# Fitting a nanobody to a lysine-bearing strand

A lysine juts from a β-strand of our target, a DUF2187 domain-containing protein from Bacillaceae. It offers a binder both a positive charge and a stretch of backbone for hydrogen bonding. We follow a nanobody as it is changed against this site. All the structures, and every gain, loss or neutral effect, are computational estimates rather than measurements.

The target: MDAFANKQRTLQNVQVGDLVLCSRHGIAFFGTVTKVKESSVIVKLSQEDAQKLDLETPFTVVSHKNYVIKQ

The starting nanobody: EVQLVESGGGLVQPGGSLRLSCAASGFTIRDYIMAWFRQAPGKEREFVAESSELGPPDYGASVVGRFTMSRDDSKNTVYLQMNSLRAEDTAVYYCAADEIYVEGSGYAYWGQGTLVTVSS

Predicted structure:
């Protein structure tokens, strides 16, 4: 049912499940992509990195400009 | 039962403004990514805006700087403020929702839409 599908830009070359290396305020951290949004991704971090970043949950949003995909 | 109900559509002149509302029921918008899409006749559905509590709203390139999405968690409602409207903004506008903490892409829930017509 294409009427309900939201075709995201494929030019980001990022997909759910990808490991990404993110940066925020000079701090680098790894995350696994759980959602792909038009301008950003939602990533899941380790609990350790979530604590270092003072996050309430191990999830955060990262702009497409602030990560690189790792294999 | 999950429902999304859009309202506020109508006829407006170019350069005008209009505010759309999307009232949600059956879930709390705080835990959801909320979004606006639009579809003009004969065209594919186009991303307009999305927001979650995890960060600031994102906007489509064709509307950035003119449209503002906002949330009112106490009313379980999201809004789309549309300024400097153009004929190209004429479309049916849809509210959509998806859970923040469940893996996936796309949106699980959709409203029935509200028509916006920009014409002199």
């Amino acid at each position: 049912m294409d009427a309900f599908a939201n075709k995201q830009r494929t030019l980001q070359n990022v997909q759910v499940g990808d490991l990404v290396l993110c940066s925020r305020h000079g701090i680098a951290f790894f995350g696994t992509v759980t959602k792909v949004k038009e301008s950003s991704v939602i990533v899941k971090l380790s609990q350790e990195d979530a604590q270092k970043l003072d996050l309430e949950t191990p999830f955060t949003v990262v702009s497409h400009k602030n990560y690189v995909i790792k294999q | 039962e999950v429902q999304l109900v859009e309202s506020g559509g109508g006829l407006v002149q170019p350069g005008g403004s209009l505010r759309l509302s999307c009232a949600a029921s059956g879930f709390t918008i705080r835990d959801y990514i909320m979004a606006w899409f639009r579809q003009a006749p004969g065209k594919e559905r186009e991303f307009v805006a999305e927001s979650s509590e995890l960060g600031p709203p994102d906007y489509g390139a064709s509307v950035v700087g003119r449209f503002t999405m906002s949330r009112d968690d106490s009313k379980n409602t999201v809004y789309l403020q549309m300024n400097s409207l153009r004929a190209e903004d004429t479309a049916v506008y849809y509210c959509a929702a998806d859970e923040i903490y469940v893996e996936g892409s796309g949106y699980a829930y959709w409203g029935q839409g509200t028509l916006v017509t920009v014409s002199s």

Numbering runs sequentially along each chain, not by an antibody scheme. The lysine is target K35, which forms a salt bridge with the binder's D98 while CDR3 hydrogen-bonds along its strand. In CDR2, binder E50 and D58 pair with target K37, and L54 rests on a hydrophobic patch of target I42, F59 and V61.

## Across the CDR loops

The first design combines I33S, Y59R, D98N and E103Q, and is predicted to bind more weakly than the start. It has no reliable pose, so only the old contacts can guide us. Binder I33 lies against target K35 and I42, Y59 grazes S39, and E103 sits on V16 and T34. Neutralizing D98 removes its charge pairing with K35, a plausible cost, though any of the changes could contribute.

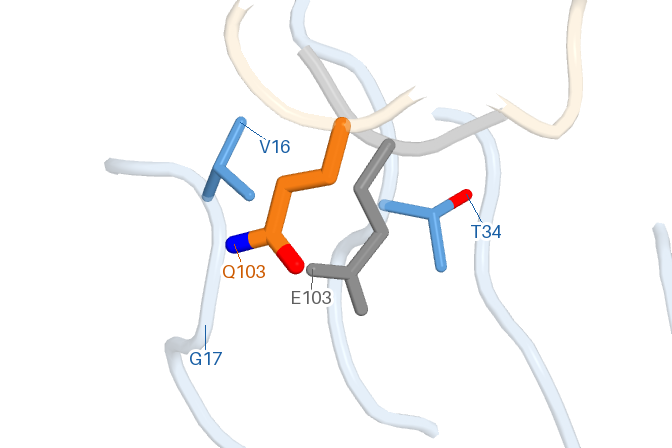
E103Q near target V16, G17 and T34, overlaid on the earlier pose, with the old side chain gray, the new one orange and target residues blue. Here and below, any dashes link polar atoms that lie close in one sampled model; some don't hold up in repeat predictions, and the text doesn't count them.

S52R, alone in CDR2, is predicted to be deleterious. The serine has no consistent contact, and the arginine design finds no dependable placement. A long, positive side chain may fit poorly so near target K37.

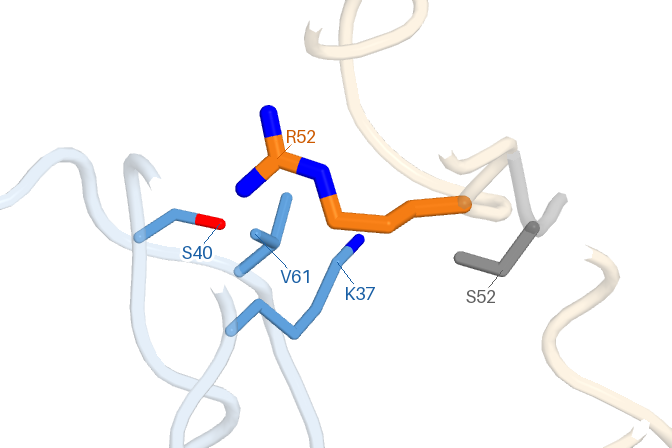
S52R overlaid on the earlier pose, with target K37, S40 and V61.

## Around the K37–S39 loop

With Y107W in CDR3, the modelled interaction gets stronger. The tyrosine has no lasting contact, whereas tryptophan lies against target K37 and E38 and hydrogen-bonds to E38. Its larger ring probably reaches the greasy stems of these charged residues. The binder's framework F37 also meets E38, and F47 meets S39, although E50 loses its packing on K37 and sits near the like-charged E38. This becomes the best design so far.

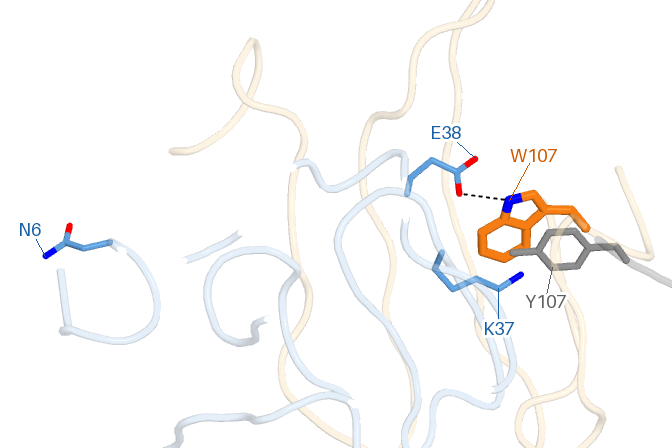
Y107W with target N6, K37 and E38.

Adding D58L and E99N gives higher predicted affinity, and both are kept. Binder D58, by now hydrogen-bonded to target S39, gives way to a leucine that touches S39 and S63. N99 preserves the backbone bond to K35. In CDR3, G104 gains a bond to K35 and S105 one to the V36 backbone, while G104's bond to V36 and I100's packing on I42 are lost. Neither change can be credited separately.

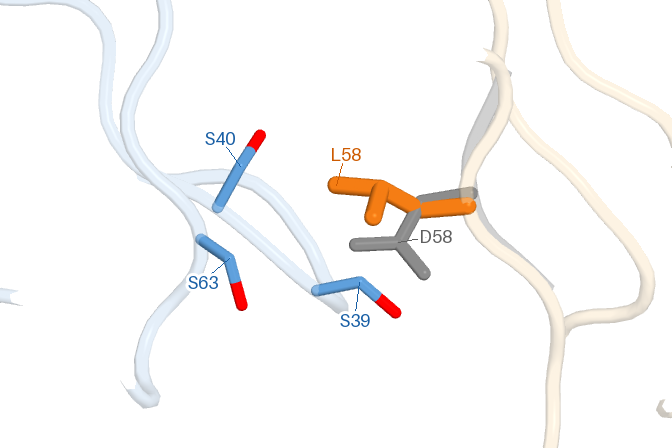
D58L with target S39, S40 and S63.

Next come N99E, E103P, G104D and W107Y, and the modelled interaction gets much weaker. E99 keeps the backbone bond to target K35, but P103 only brushes T34 and K35. D104 touches V16 and holds on to T34, yet lacks glycine's bond to K35. Y107 loses the bond to E38. Binder S105 trades V36 for K35, and E50 lets go of the S39 backbone. The cost seems spread across the hydrogen-bond network.

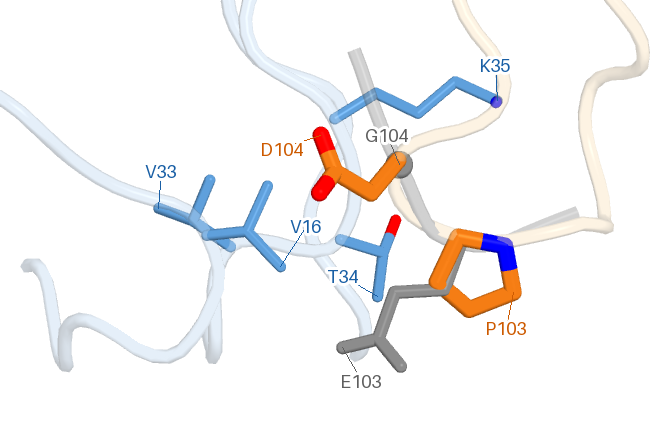
G104D and E103P with target V16, V33, T34 and K35.

## CDR2 and the CDR3 tip

A design with S52N, L58D, N99G and E103A is predicted to bind far more weakly than the best design so far. It gives up the binder leucine that touches target S39 and S63 and trims the side chain covering V16 and T34. With no convincing pose, the contacts cannot single out a cause.

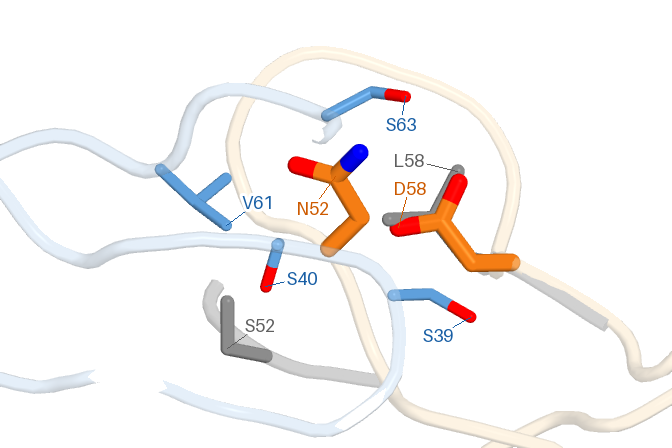
L58D and S52N overlaid on the earlier pose, with target S39, S40, V61 and S63.

R30E, S52G, L54M and G106L together are predicted to be strongly deleterious, and leave the pose uncertain. In CDR1, R30 has been forming a salt bridge with target E56, which glutamate would be expected to repel. The other changes alter the binder's cover over the hydrophobic patch and add bulk where G106's backbone bonds to target K37.

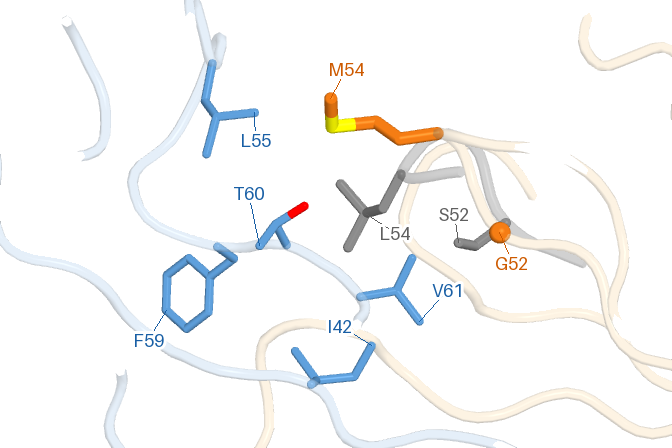
L54M and S52G overlaid on the earlier pose, with target I42, L55, F59, T60 and V61.

For S52Y, E103W, S105F and G106Q, predicted affinity is much lower. Every replacement is larger, and no trustworthy pose emerges. Binder S105 and G106 normally run close enough to hydrogen-bond with target V36 and K37, so crowding is a reasonable guess.

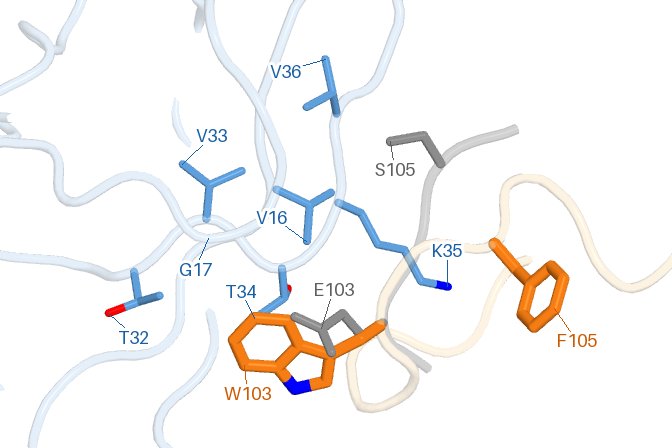
E103W and S105F with target V16, G17 and T32 through V36.

The combination of E53K, L54W, I100L and E103I is predicted to bind more tightly and becomes the best design so far. W54 meets the same target residues as leucine, I42, F59, T60 and V61, and its broad ring may cover them more fully. I103 keeps T34 but leaves V16, L100 only skims the target, and K53 makes no stable contact. Binder E50 gains a bond to the E38 backbone, while I33 leaves I42. Tryptophan is an appealing explanation, but it is not tested alone.

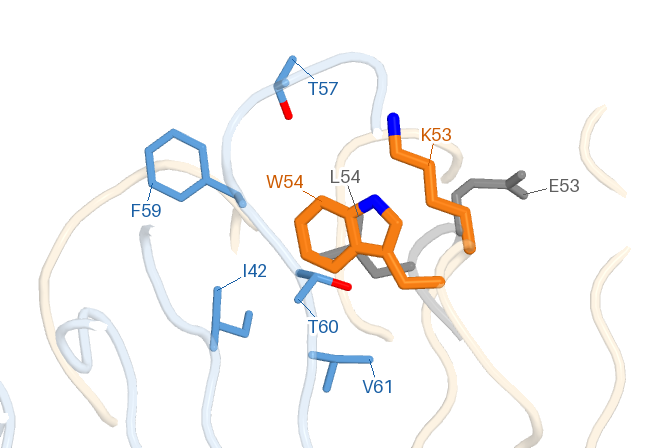
L54W and E53K with target I42, T57, F59, T60 and V61.

## CDR2 beside S40 and V61

With E50L and G55N, the modelled interaction weakens sharply and the pose becomes unreliable. Despite the nearby negative charge, binder E50 hydrogen-bonds to target S40 and the backbone of E38 and S39. A leucine side chain cannot do that. Replacing G55, which just brushes V61, may also strain the loop.

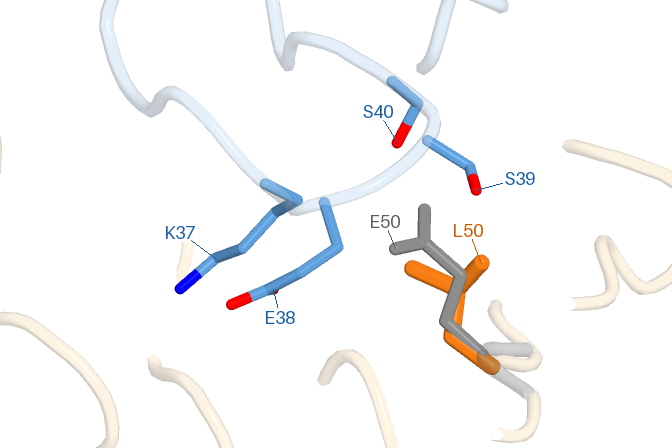
E50L overlaid on the earlier pose, with target K37, E38, S39 and S40.

S52T on its own is predicted to be beneficial, and it is carried forward. Serine scarcely reaches target V61, while threonine rests against it. The extra methyl group seems to fill a small gap without the bulk or charge of the earlier arginine.

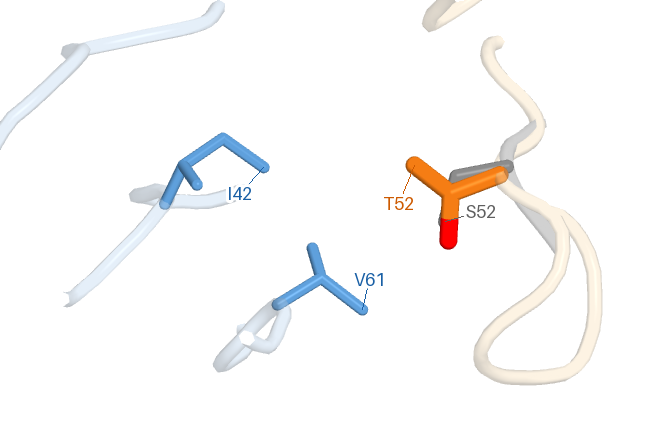
S52T with target I42 and V61.

## CDR3 along T34 to V36

Predicted affinity is lower with S105P. The binder's serine hydrogen-bonds to the backbone of target V36, and proline makes no sustained contact. It has neither a hydroxyl nor a backbone NH to donate, which likely explains the drop.

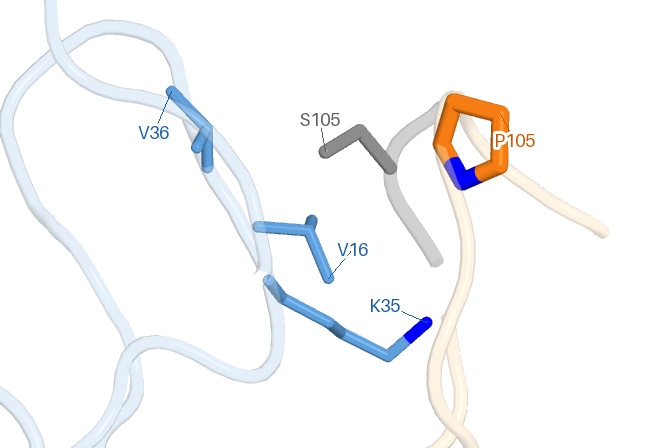
S105P with target V16, K35 and V36.

The I103H design is predicted to bind more weakly. Both side chains lie against target T34, so the contacts do not explain the difference.

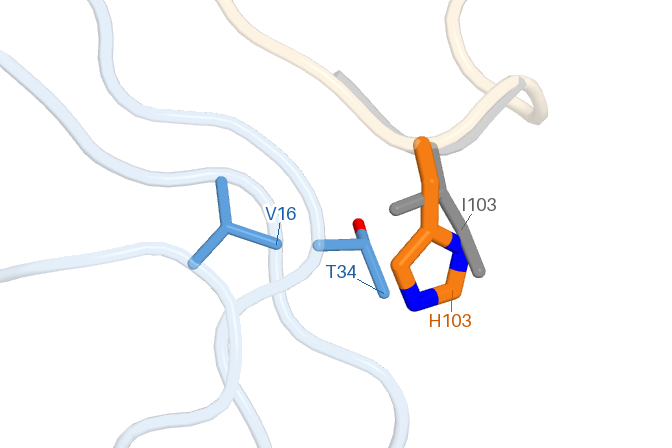
I103H with target V16 and T34.

## Facing K35 and K37

Pairing I33V with D98M is predicted to be highly deleterious, with no credible pose. In the best design so far, binder I33 leans on target K37, and D98 forms salt bridges with both K35 and K37. Valine shortens the reach, and methionine removes the charge.

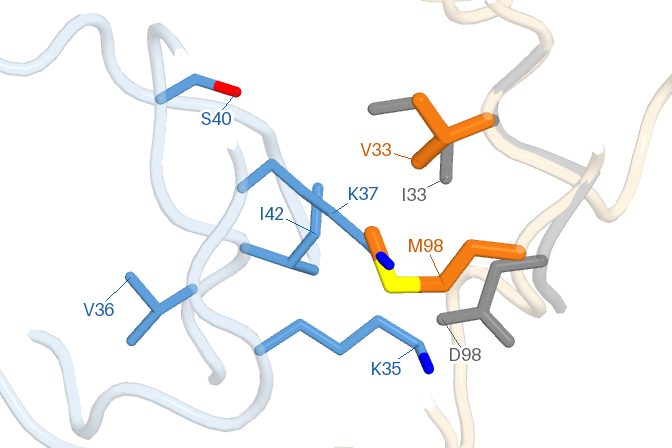
D98M and I33V overlaid on the earlier pose, with target K35, V36, K37, S40 and I42.

With D98Q alone, the modelled interaction gets much weaker, and the binder again has no clear placement. Glutamine can hydrogen-bond, but it is neutral and longer. This suggests that the target's lysines need a compact negative partner, and that polarity is not enough.

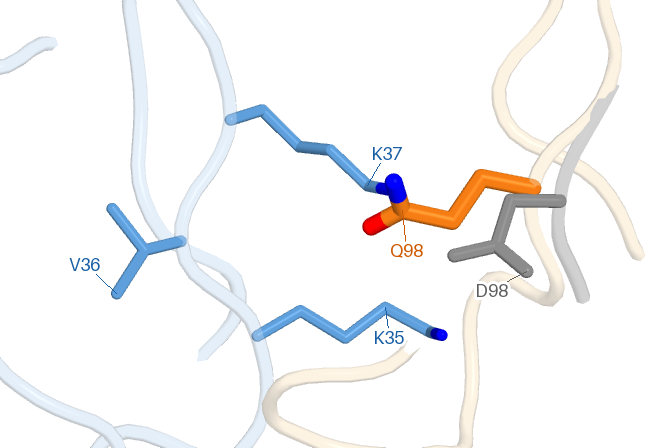
D98Q overlaid on the earlier pose, with target K35, V36 and K37.

L58Q with D98G gives far lower predicted affinity and an uncertain pose. Glutamine replaces the binder leucine beside target S39 and S63, while glycine removes the lysines' partner. Given D98Q, losing the aspartate could be enough, so this says little about position 58.

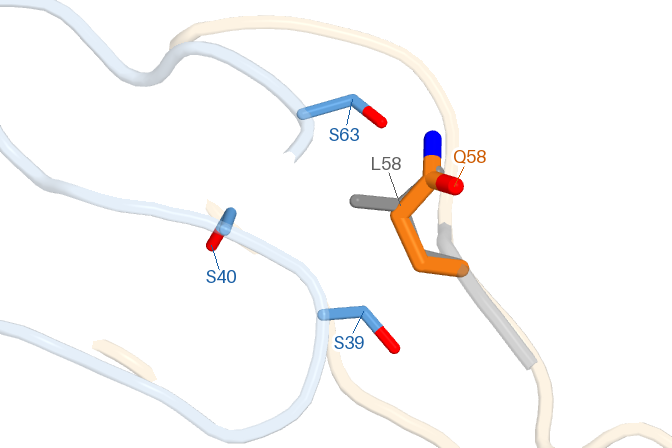
L58Q overlaid on the earlier pose, with target S39, S40 and S63.

## What this target wants

The best design overall carries S52T, E53K, L54W, D58L, E99N, I100L, E103I and Y107W. It is predicted to bind much more tightly than the start, with a confidently modelled interface.

Its sequence: EVQLVESGGGLVQPGGSLRLSCAASGFTIRDYIMAWFRQAPGKEREFVAESTKWGPPLYGASVVGRFTMSRDDSKNTVYLQMNSLRAEDTAVYYCAADNLYVIGSGWAYWGQGTLVTVSS

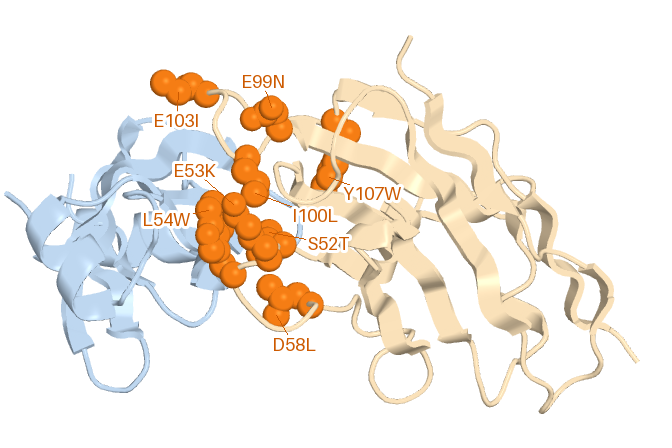
The final complex, with the target pale blue, the binder pale orange and side chains that differ from the start as orange spheres.

The predictions favor aspartate at binder position 98, facing target K35 and K37, and a CDR3 that hydrogen-bonds along T34 to K37. Serine suits 105, and the flanking glycines at 104 and 106 look worth keeping. They also favor tryptophan at 107 against K37 and E38, threonine at 52 against V61, and isoleucine over histidine at 103.

Other preferences rest only on combined changes: a large hydrophobic residue at binder position 54 over the I42, F59 and V61 patch, leucine at 58, a hydrogen-bonding glutamate at 50, and arginine at 30 opposite target E56.

The predictions argue against neutral replacements for D98, arginine at 52, proline at 105, and loading the closely fitted CDR3 turn with several bulky side chains.